Tuning a minibinder against a bacterial KTSC domain protein

The target is a bacterial KTSC domain-containing protein. Its binding site spans a helical face with acidic and aromatic side chains, along with neighbouring strands and loops. Every structure and outcome here is a computed prediction, and none has been measured in a laboratory.

Target sequence: MKMLIAFGLLFSTPLYADEVDSSIYNCTHKDTSLVRQVMITHQYPGCHVTYIKADETGNKTSKVLWRAQKSTNYCDNKGFDFVEETLQKKYGWVCVDDKNK

Starting minibinder sequence: QNRIQRMIRKAKKLIEKLKKKAGKNKKILKALDNLLQKLEQLERDSSGEGSKKSLRRVFQIREEIYKYAVKILKN

Computed backbone of the complex, before any changes:
Amino acid sequence: MKMLIAFGLLFSTPLYADEVDSSIYNCTHKDTSLVRQVMITHQYPGCHVTYIKADETGNKTSKVLWRAQKSTNYCDNKGFDFVEETLQKKYGWVCVDDKNK
Amino acid sequence: QNRIQRMIRKAKKLIEKLKKKAGKNKKILKALDNLLQKLEQLERDSSGEGSKKSLRRVFQIREEIYKYAVKILKN
């Protein structure tokens, strides 16, 4: 299975360093100094959504919540819905997309 | 600083890079121009605060751009 990942990388030659897109949402909450990030990564033809938790000491853990082998639209929708519906509406986080990406 | 407008700007830049690589393939060039036109229409329609509908449409258009990127790289 590892060779399939390498094959995909060889086949999708990077056209653009700054257009291989990770969309990053940085989330804070007024009741805590804890930080959350949601990263939506396109690796054509697929994608994945990673949820990143940072504690007060700066230790980070991450988990891939969703992935798709042949869609980038899937992760865009899942990641955006997770940010808006789960983190913001349900749990009260304030999320801002990272303008530098 | 609108997220939708920033995403549209990046998608338009990707289309321009792909048009350069498409060479003389008129079919692909026409398809890329159609996608550019859709992005420009979305940019005008989302000049205020972006809606979820507009954002999801940008996601769909980006996926279509990637599909043409593959066709160009294979040829």

The 75-residue binder meets the target through its first and third helices. Each trial mutates the baseline, the best design so far, and is compared with it. Mutations are always in the binder.

Problem 1. Would p.Gln1Glu with p.Lys17Arg hurt the binder's grip on the target?

Solution. No, predicted binding holds about steady, and the baseline stays. Position 1, at the binder's tip, has no lasting target contact as either residue. In the first helix, Lys17 forms a salt bridge with target Glu19 that arginine does not keep, suggesting that this bridge adds little.

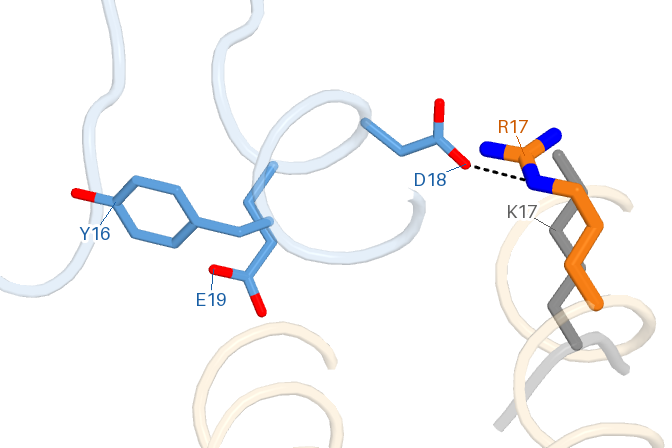
Close-up of p.Lys17Arg near target Tyr16, Asp18 and Glu19, with the old side chain gray, the new one orange and target residues blue. Here and below, any dashes link polar atoms that lie close in one sampled model; the text goes by what most predictions agree on, which may be fewer bonds.

Problem 2. Does p.Leu73Tyr leave the binder's affinity intact?

Solution. Yes, predicted affinity is essentially intact, and the baseline is unchanged. Leu73, near the end of the third helix, rests against target Leu15. Tyrosine keeps that contact and reaches target Tyr16 too, but the extra packing brings no apparent benefit.

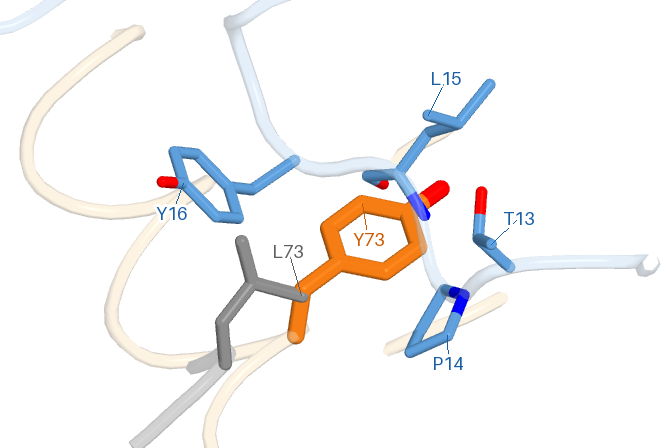
Close-up of p.Leu73Tyr with target Thr13, Pro14, Leu15 and Tyr16.

Problem 3. How would you rate p.Leu55Val with p.Leu73Lys as a modification?

Solution. It is most likely beneficial to predicted binding, and both mutations enter the baseline. In the third helix, valine lies against target Phe80 and lysine against target Leu15, as the leucines did. Binder Arg56 gains contact with Phe80 and binder Arg62 with target His42, while binder Arg3 leaves Phe80. The smaller valine may let the helix settle differently, but neither mutation can be credited alone.

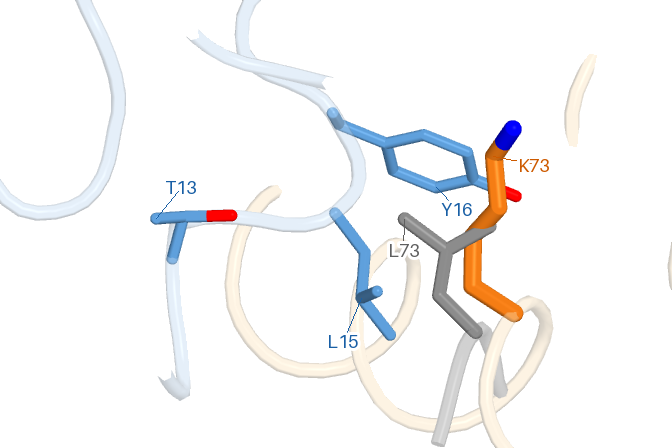
Close-up of p.Leu73Lys with target Thr13, Leu15 and Tyr16.

Problem 4. How would you characterise the impact of p.Glu63Tyr on the bound state?

Solution. The modelled bound state is greatly destabilised, so the baseline stays. Glu63, in the third helix, hydrogen-bonds to target Ser71 and the backbone of Thr72 and Asn73. Tyrosine trades these bonds for one to the backbone of target Lys70, plus packing against Tyr44, Ser71 and Thr72. The contacts just gained by binder Arg56 and Arg62 also disappear. A bulky ring seems a poor substitute for a carboxylate in this polar spot.

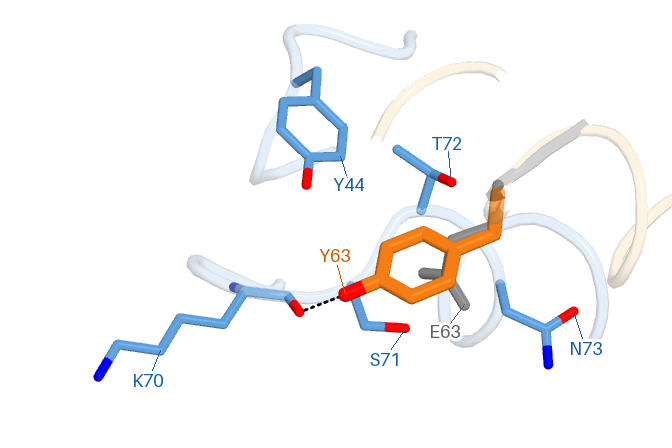
Close-up of p.Glu63Tyr with target Tyr44, Lys70, Ser71, Thr72 and Asn73.

Problem 5. Would p.Arg3Met loosen the binder's hold?

Solution. No, it is predicted to improve it, and Met3 joins the baseline. Arg3, early in the first helix, makes a salt bridge with target Glu84 in the outgoing baseline. Methionine instead nestles against target Tyr25, Phe80 and Asp97, and binder Lys10 gains a bridge to target Asp21. A flexible nonpolar chain beside two aromatic rings appears to be worth more than the lost charge pair.

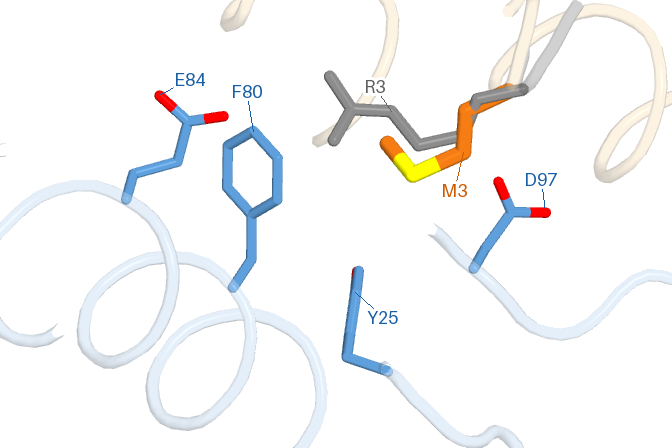
Close-up of p.Arg3Met with target Tyr25, Phe80, Glu84 and Asp97.

Problem 6. Does p.Glu63Gln preserve affinity?

Solution. No, predicted affinity drops, and Glu63 is kept. Glutamine still hydrogen-bonds to target Ser71 and the Thr72 backbone, and also bonds to the Thr72 side chain and Asn73 backbone. Binder Arg56 loses target Phe80, though new contacts appear elsewhere, so the contacts alone do not explain the drop. Plausibly, a charged carboxylate accepts these hydrogen bonds more strongly than a neutral amide.

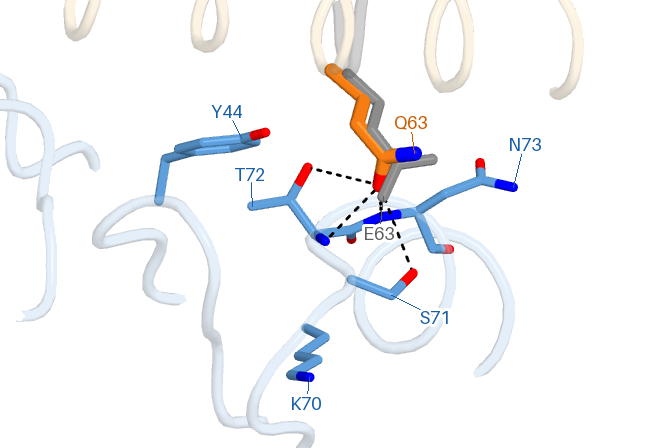
Close-up of p.Glu63Gln with target Tyr44, Lys70, Ser71, Thr72 and Asn73.

Problem 7. How does p.Arg6Asp rate as a change to binding?

Solution. The prediction marks it as harmful, and the baseline stands. Arg6, in the first helix, forms a salt bridge with target Asp97 while lying against Lys99. Aspartate still touches Lys99 but puts a negative charge beside Asp97, and binder Lys10 loses its bridge to target Asp21. Turning attraction into repulsion probably outweighs any relief of the like-charge pairing with Lys99.

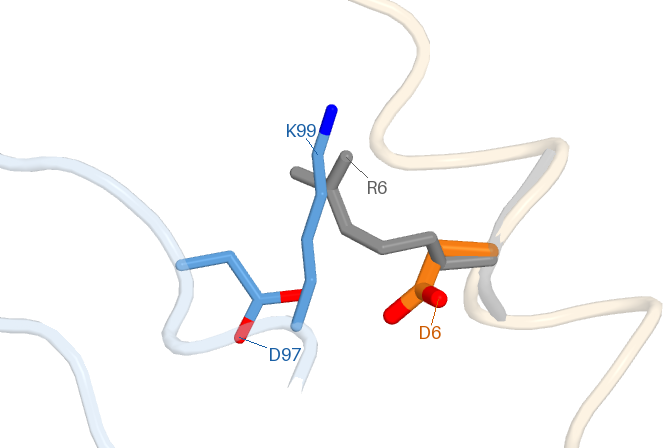
Close-up of p.Arg6Asp with target Asp97 and Lys99.

Problem 8. What impact does p.Glu63Met have on the bound state?

Solution. The predicted bound state is severely destabilised, and the baseline is retained. Glutamate hydrogen-bonds to target Ser71 and the Thr72 backbone. With methionine, no reliable arrangement of the complex emerges, so its contacts cannot be described. A largely nonpolar side chain presumably cannot satisfy those polar partners.

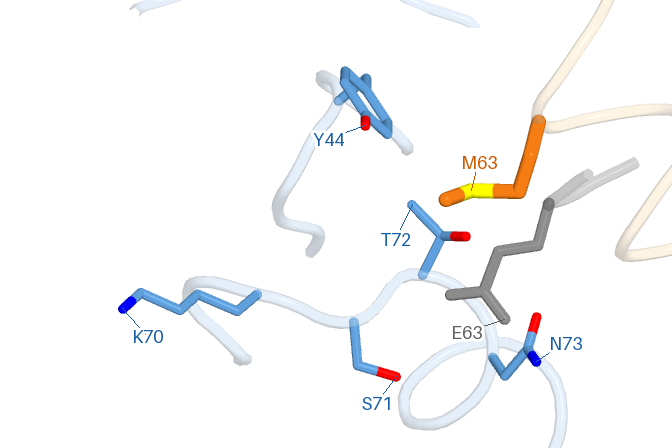
Close-up of p.Glu63Met with target Tyr44, Lys70, Ser71, Thr72 and Asn73.

Problem 9. Would p.Lys52Glu with p.Ala69Gly weaken the binder's grip?

Solution. No, binding is expected to stay about level, and neither mutation is adopted. Both lie in the third helix. Lys52 touches target Phe80 and pairs with Glu85, but sits near the like charge of Lys89. Glutamate keeps only the Phe80 contact, so losing an attraction and a repulsion may roughly cancel. Position 69 has no persistent target contact before or after.

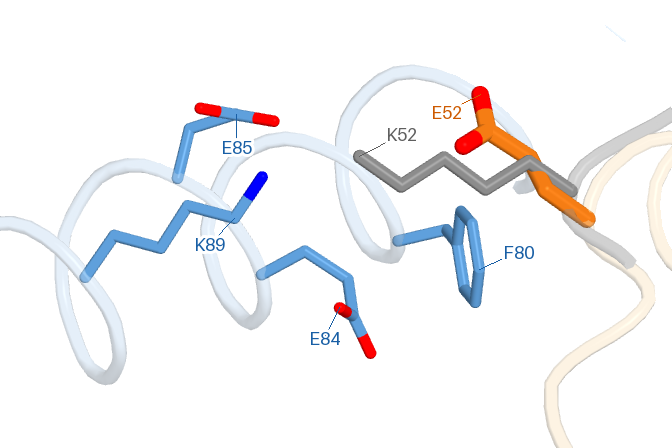
Close-up of p.Lys52Glu with target Phe80, Glu84, Glu85 and Lys89.

Problem 10. Is affinity left intact by p.Tyr66Leu?

Solution. No, computed affinity falls, so Tyr66 stays. This third-helix tyrosine lies against target His42, Tyr44 and Thr72 and hydrogen-bonds to Asp21 and His42. Leucine keeps the packing but neither bond. Binder Lys10 also loses target Asp21, and binder Lys52 and Arg56 lose target Phe80. The site appears to want a polar tip as well as bulk.

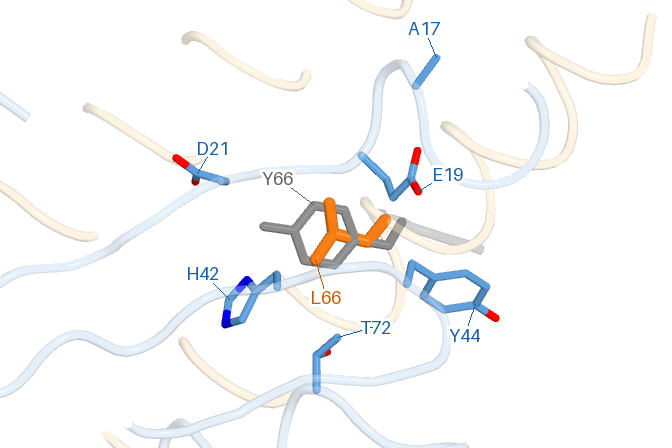
Close-up of p.Tyr66Leu with target Glu19, Asp21, His42, Tyr44 and Thr72.

Problem 11. What rating would you give p.Phe59Lys?

Solution. It is most likely very harmful to predicted binding, and the baseline holds. Phe59, in the third helix, sits against target Asp76, Asn77 and Phe80. Lysine touches only Asn73, and the binder shifts on the target, with binder Met3 leaving target Tyr25 and Asp97. Despite the acidic surroundings, a broad ring seems necessary to seat the helix.

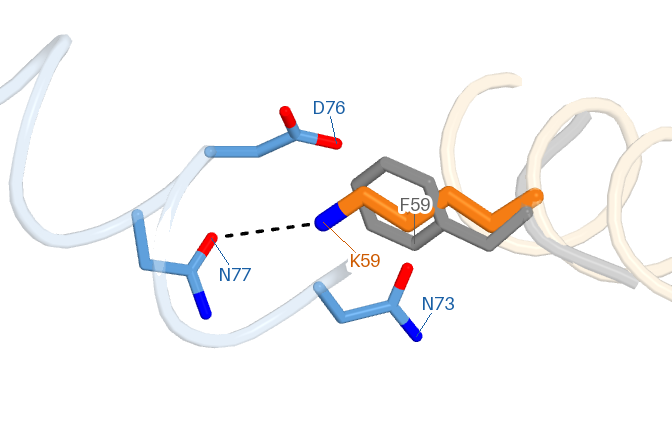
Close-up of p.Phe59Lys with target Asn73, Asp76 and Asn77, the old binder laid onto the new pose.

Problem 12. How does p.Val55Ala affect the bound state?

Solution. The modelled bound state is destabilised, and Val55 remains. Alanine still touches target Phe80, as valine does, but binder Lys52 and Arg56 both lose contact with that ring. A lone methyl group may be too small to support the packing around it.

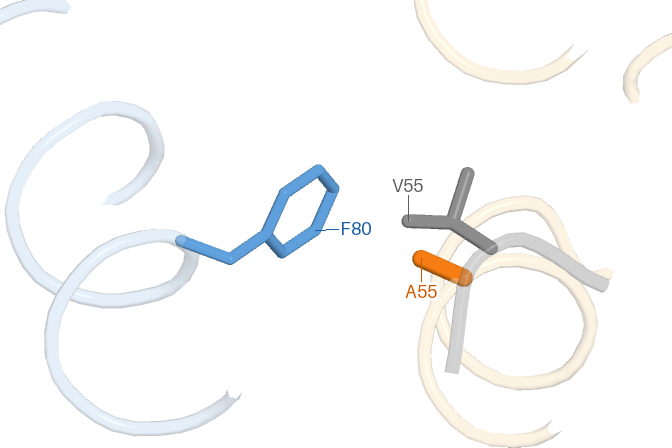
Close-up of p.Val55Ala with target Phe80.

Problem 13. Would p.Lys74Trp hurt the binder's hold on the target?

Solution. Yes, it is predicted to weaken binding, and it is not carried forward. Lys74, at the end of the third helix, has no stable target contact, whereas tryptophan leans on target Tyr16. That gain does not explain the decline, but it shows that an added contact need not help.

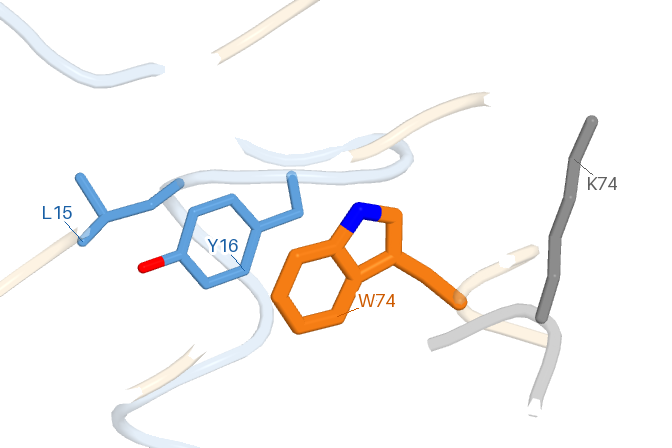
Close-up of p.Lys74Trp with target Leu15 and Tyr16.

Problem 14. Does p.Leu14Lys leave affinity as it is?

Solution. No, predicted affinity actually increases, and Lys14 enters the baseline. Leu14, in the first helix, only grazes target Glu19, whereas lysine forms a salt bridge with it. Binder Lys73 also gains a bridge to target Asp18, though binder Tyr66 loses its hydrogen bond to target Asp21. A positive charge likely suits this acidic stretch better than a hydrocarbon.

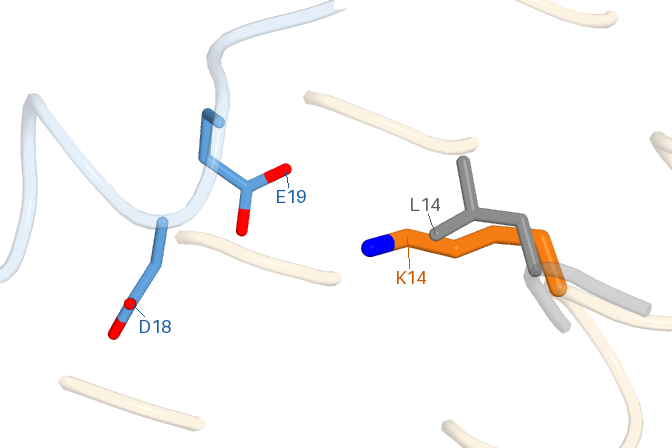
Close-up of p.Leu14Lys with target Asp18 and Glu19.

Problem 15. How would you rate p.Tyr66Val with p.Lys73His?

Solution. The pair is predicted to be very harmful, and the baseline stays. Tyr66 touches target Glu19, His42, Tyr44 and Thr72 and hydrogen-bonds to His42, while valine reaches only Tyr44. Histidine exchanges Lys73's salt bridges with target Asp18 and Glu19 for contact with Tyr16. The loss at position 66 fits the leucine result, but blame cannot be divided between the mutations.

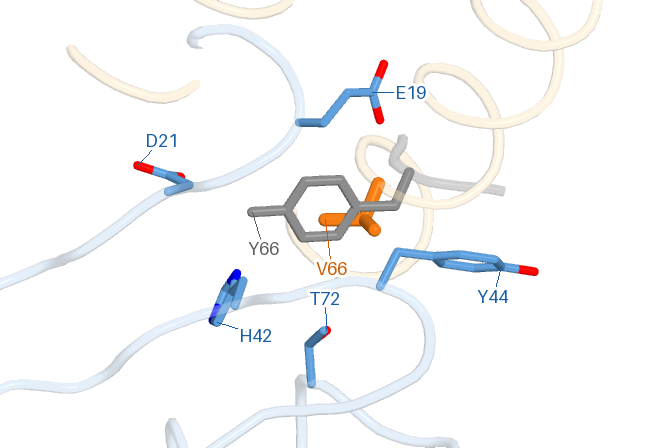
Close-up of p.Tyr66Val with target Glu19, Asp21, His42, Tyr44 and Thr72.

Problem 16. How would you describe the effect of p.Glu63Ser on the bound state?

Solution. The computed bound state is strongly destabilised, so Glu63 is retained. Serine merely brushes target Thr72 and Asn73, losing glutamate's hydrogen bonds to their backbone and to Ser71. Binder Lys10 and Arg56 also lose their contacts with target Asp21 and Phe80, respectively. Polarity seems insufficient without reach and, judging from glutamine, charge.

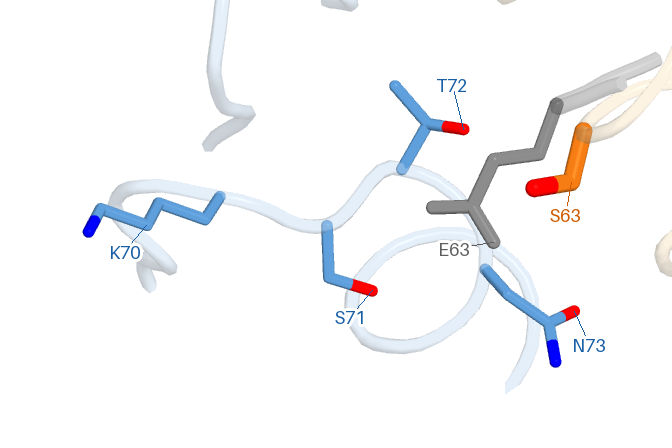
Close-up of p.Glu63Ser with target Lys70, Ser71, Thr72 and Asn73.

Problem 17. Would p.Lys14Tyr with p.Phe59Gln loosen the binder's grip?

Solution. Yes, predicted binding weakens sharply, and neither mutation is kept. Tyr14 touches target Glu19 without lysine's salt bridge. Gln59 gives up target Asp76, Asn77 and Phe80 for Asn73, and the binder shifts, again pulling its Met3 off target Tyr25 and Asp97. The resemblance to p.Phe59Lys points toward the missing ring, although position 14 may contribute.

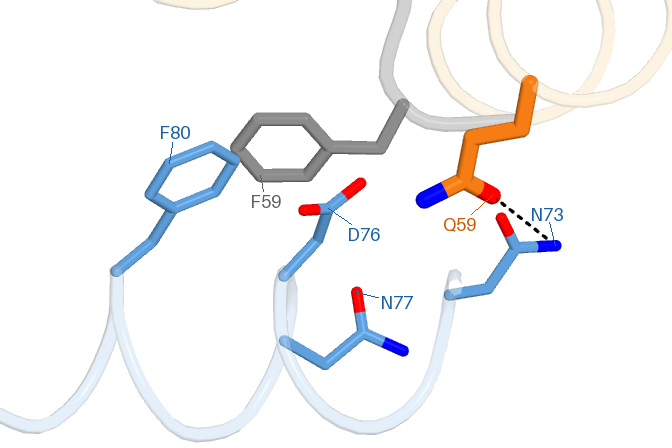
Close-up of p.Phe59Gln with target Asn73, Asp76, Asn77 and Phe80.

The best design overall carries p.Arg3Met, p.Leu14Lys, p.Leu55Val and p.Leu73Lys. It is predicted to bind far better than the starting design, with a confidently modelled interface.

Final sequence: QNMIQRMIRKAKKKIEKLKKKAGKNKKILKALDNLLQKLEQLERDSSGEGSKKSVRRVFQIREEIYKYAVKIKKN

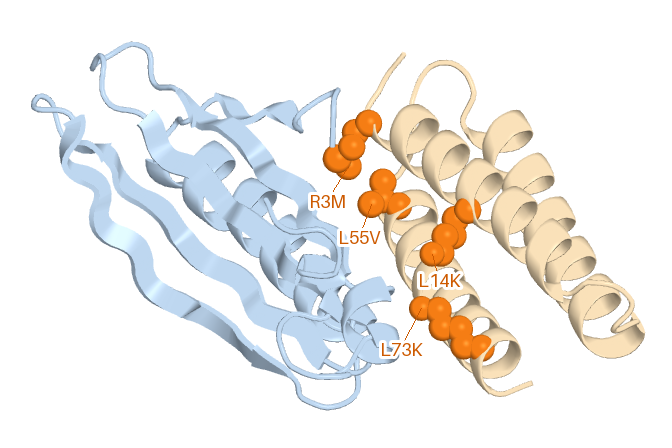
The whole final complex, with the target pale blue, the binder pale orange and side chains that differ from the start as orange spheres.

The predictions favour a binder built around three positions in its third helix. Phe59 provides a ring against target Asp76, Asn77 and Phe80. Glu63 provides a carboxylate that reaches target Ser71 and the backbone of Thr72 and Asn73. Tyr66 provides a hydrogen-bonding ring beside target His42 and Tyr44.

Around these, the predictions favour nonpolar packing on target Phe80, from methionine at binder position 3 and something larger than alanine at 55. They also favour positive charges facing target acids: Arg6 at Asp97 and Lys14 at Glu19, accompanied in the final model by Lys10 at Asp21, Arg56 at Asp81, Arg62 at Asp76 and Lys73 at Asp18 and Glu19. They argue against replacing Glu63, removing the rings at 59 or 66, placing an acid opposite target Asp97, or adding aromatic bulk at the binder's far end merely to gain contact.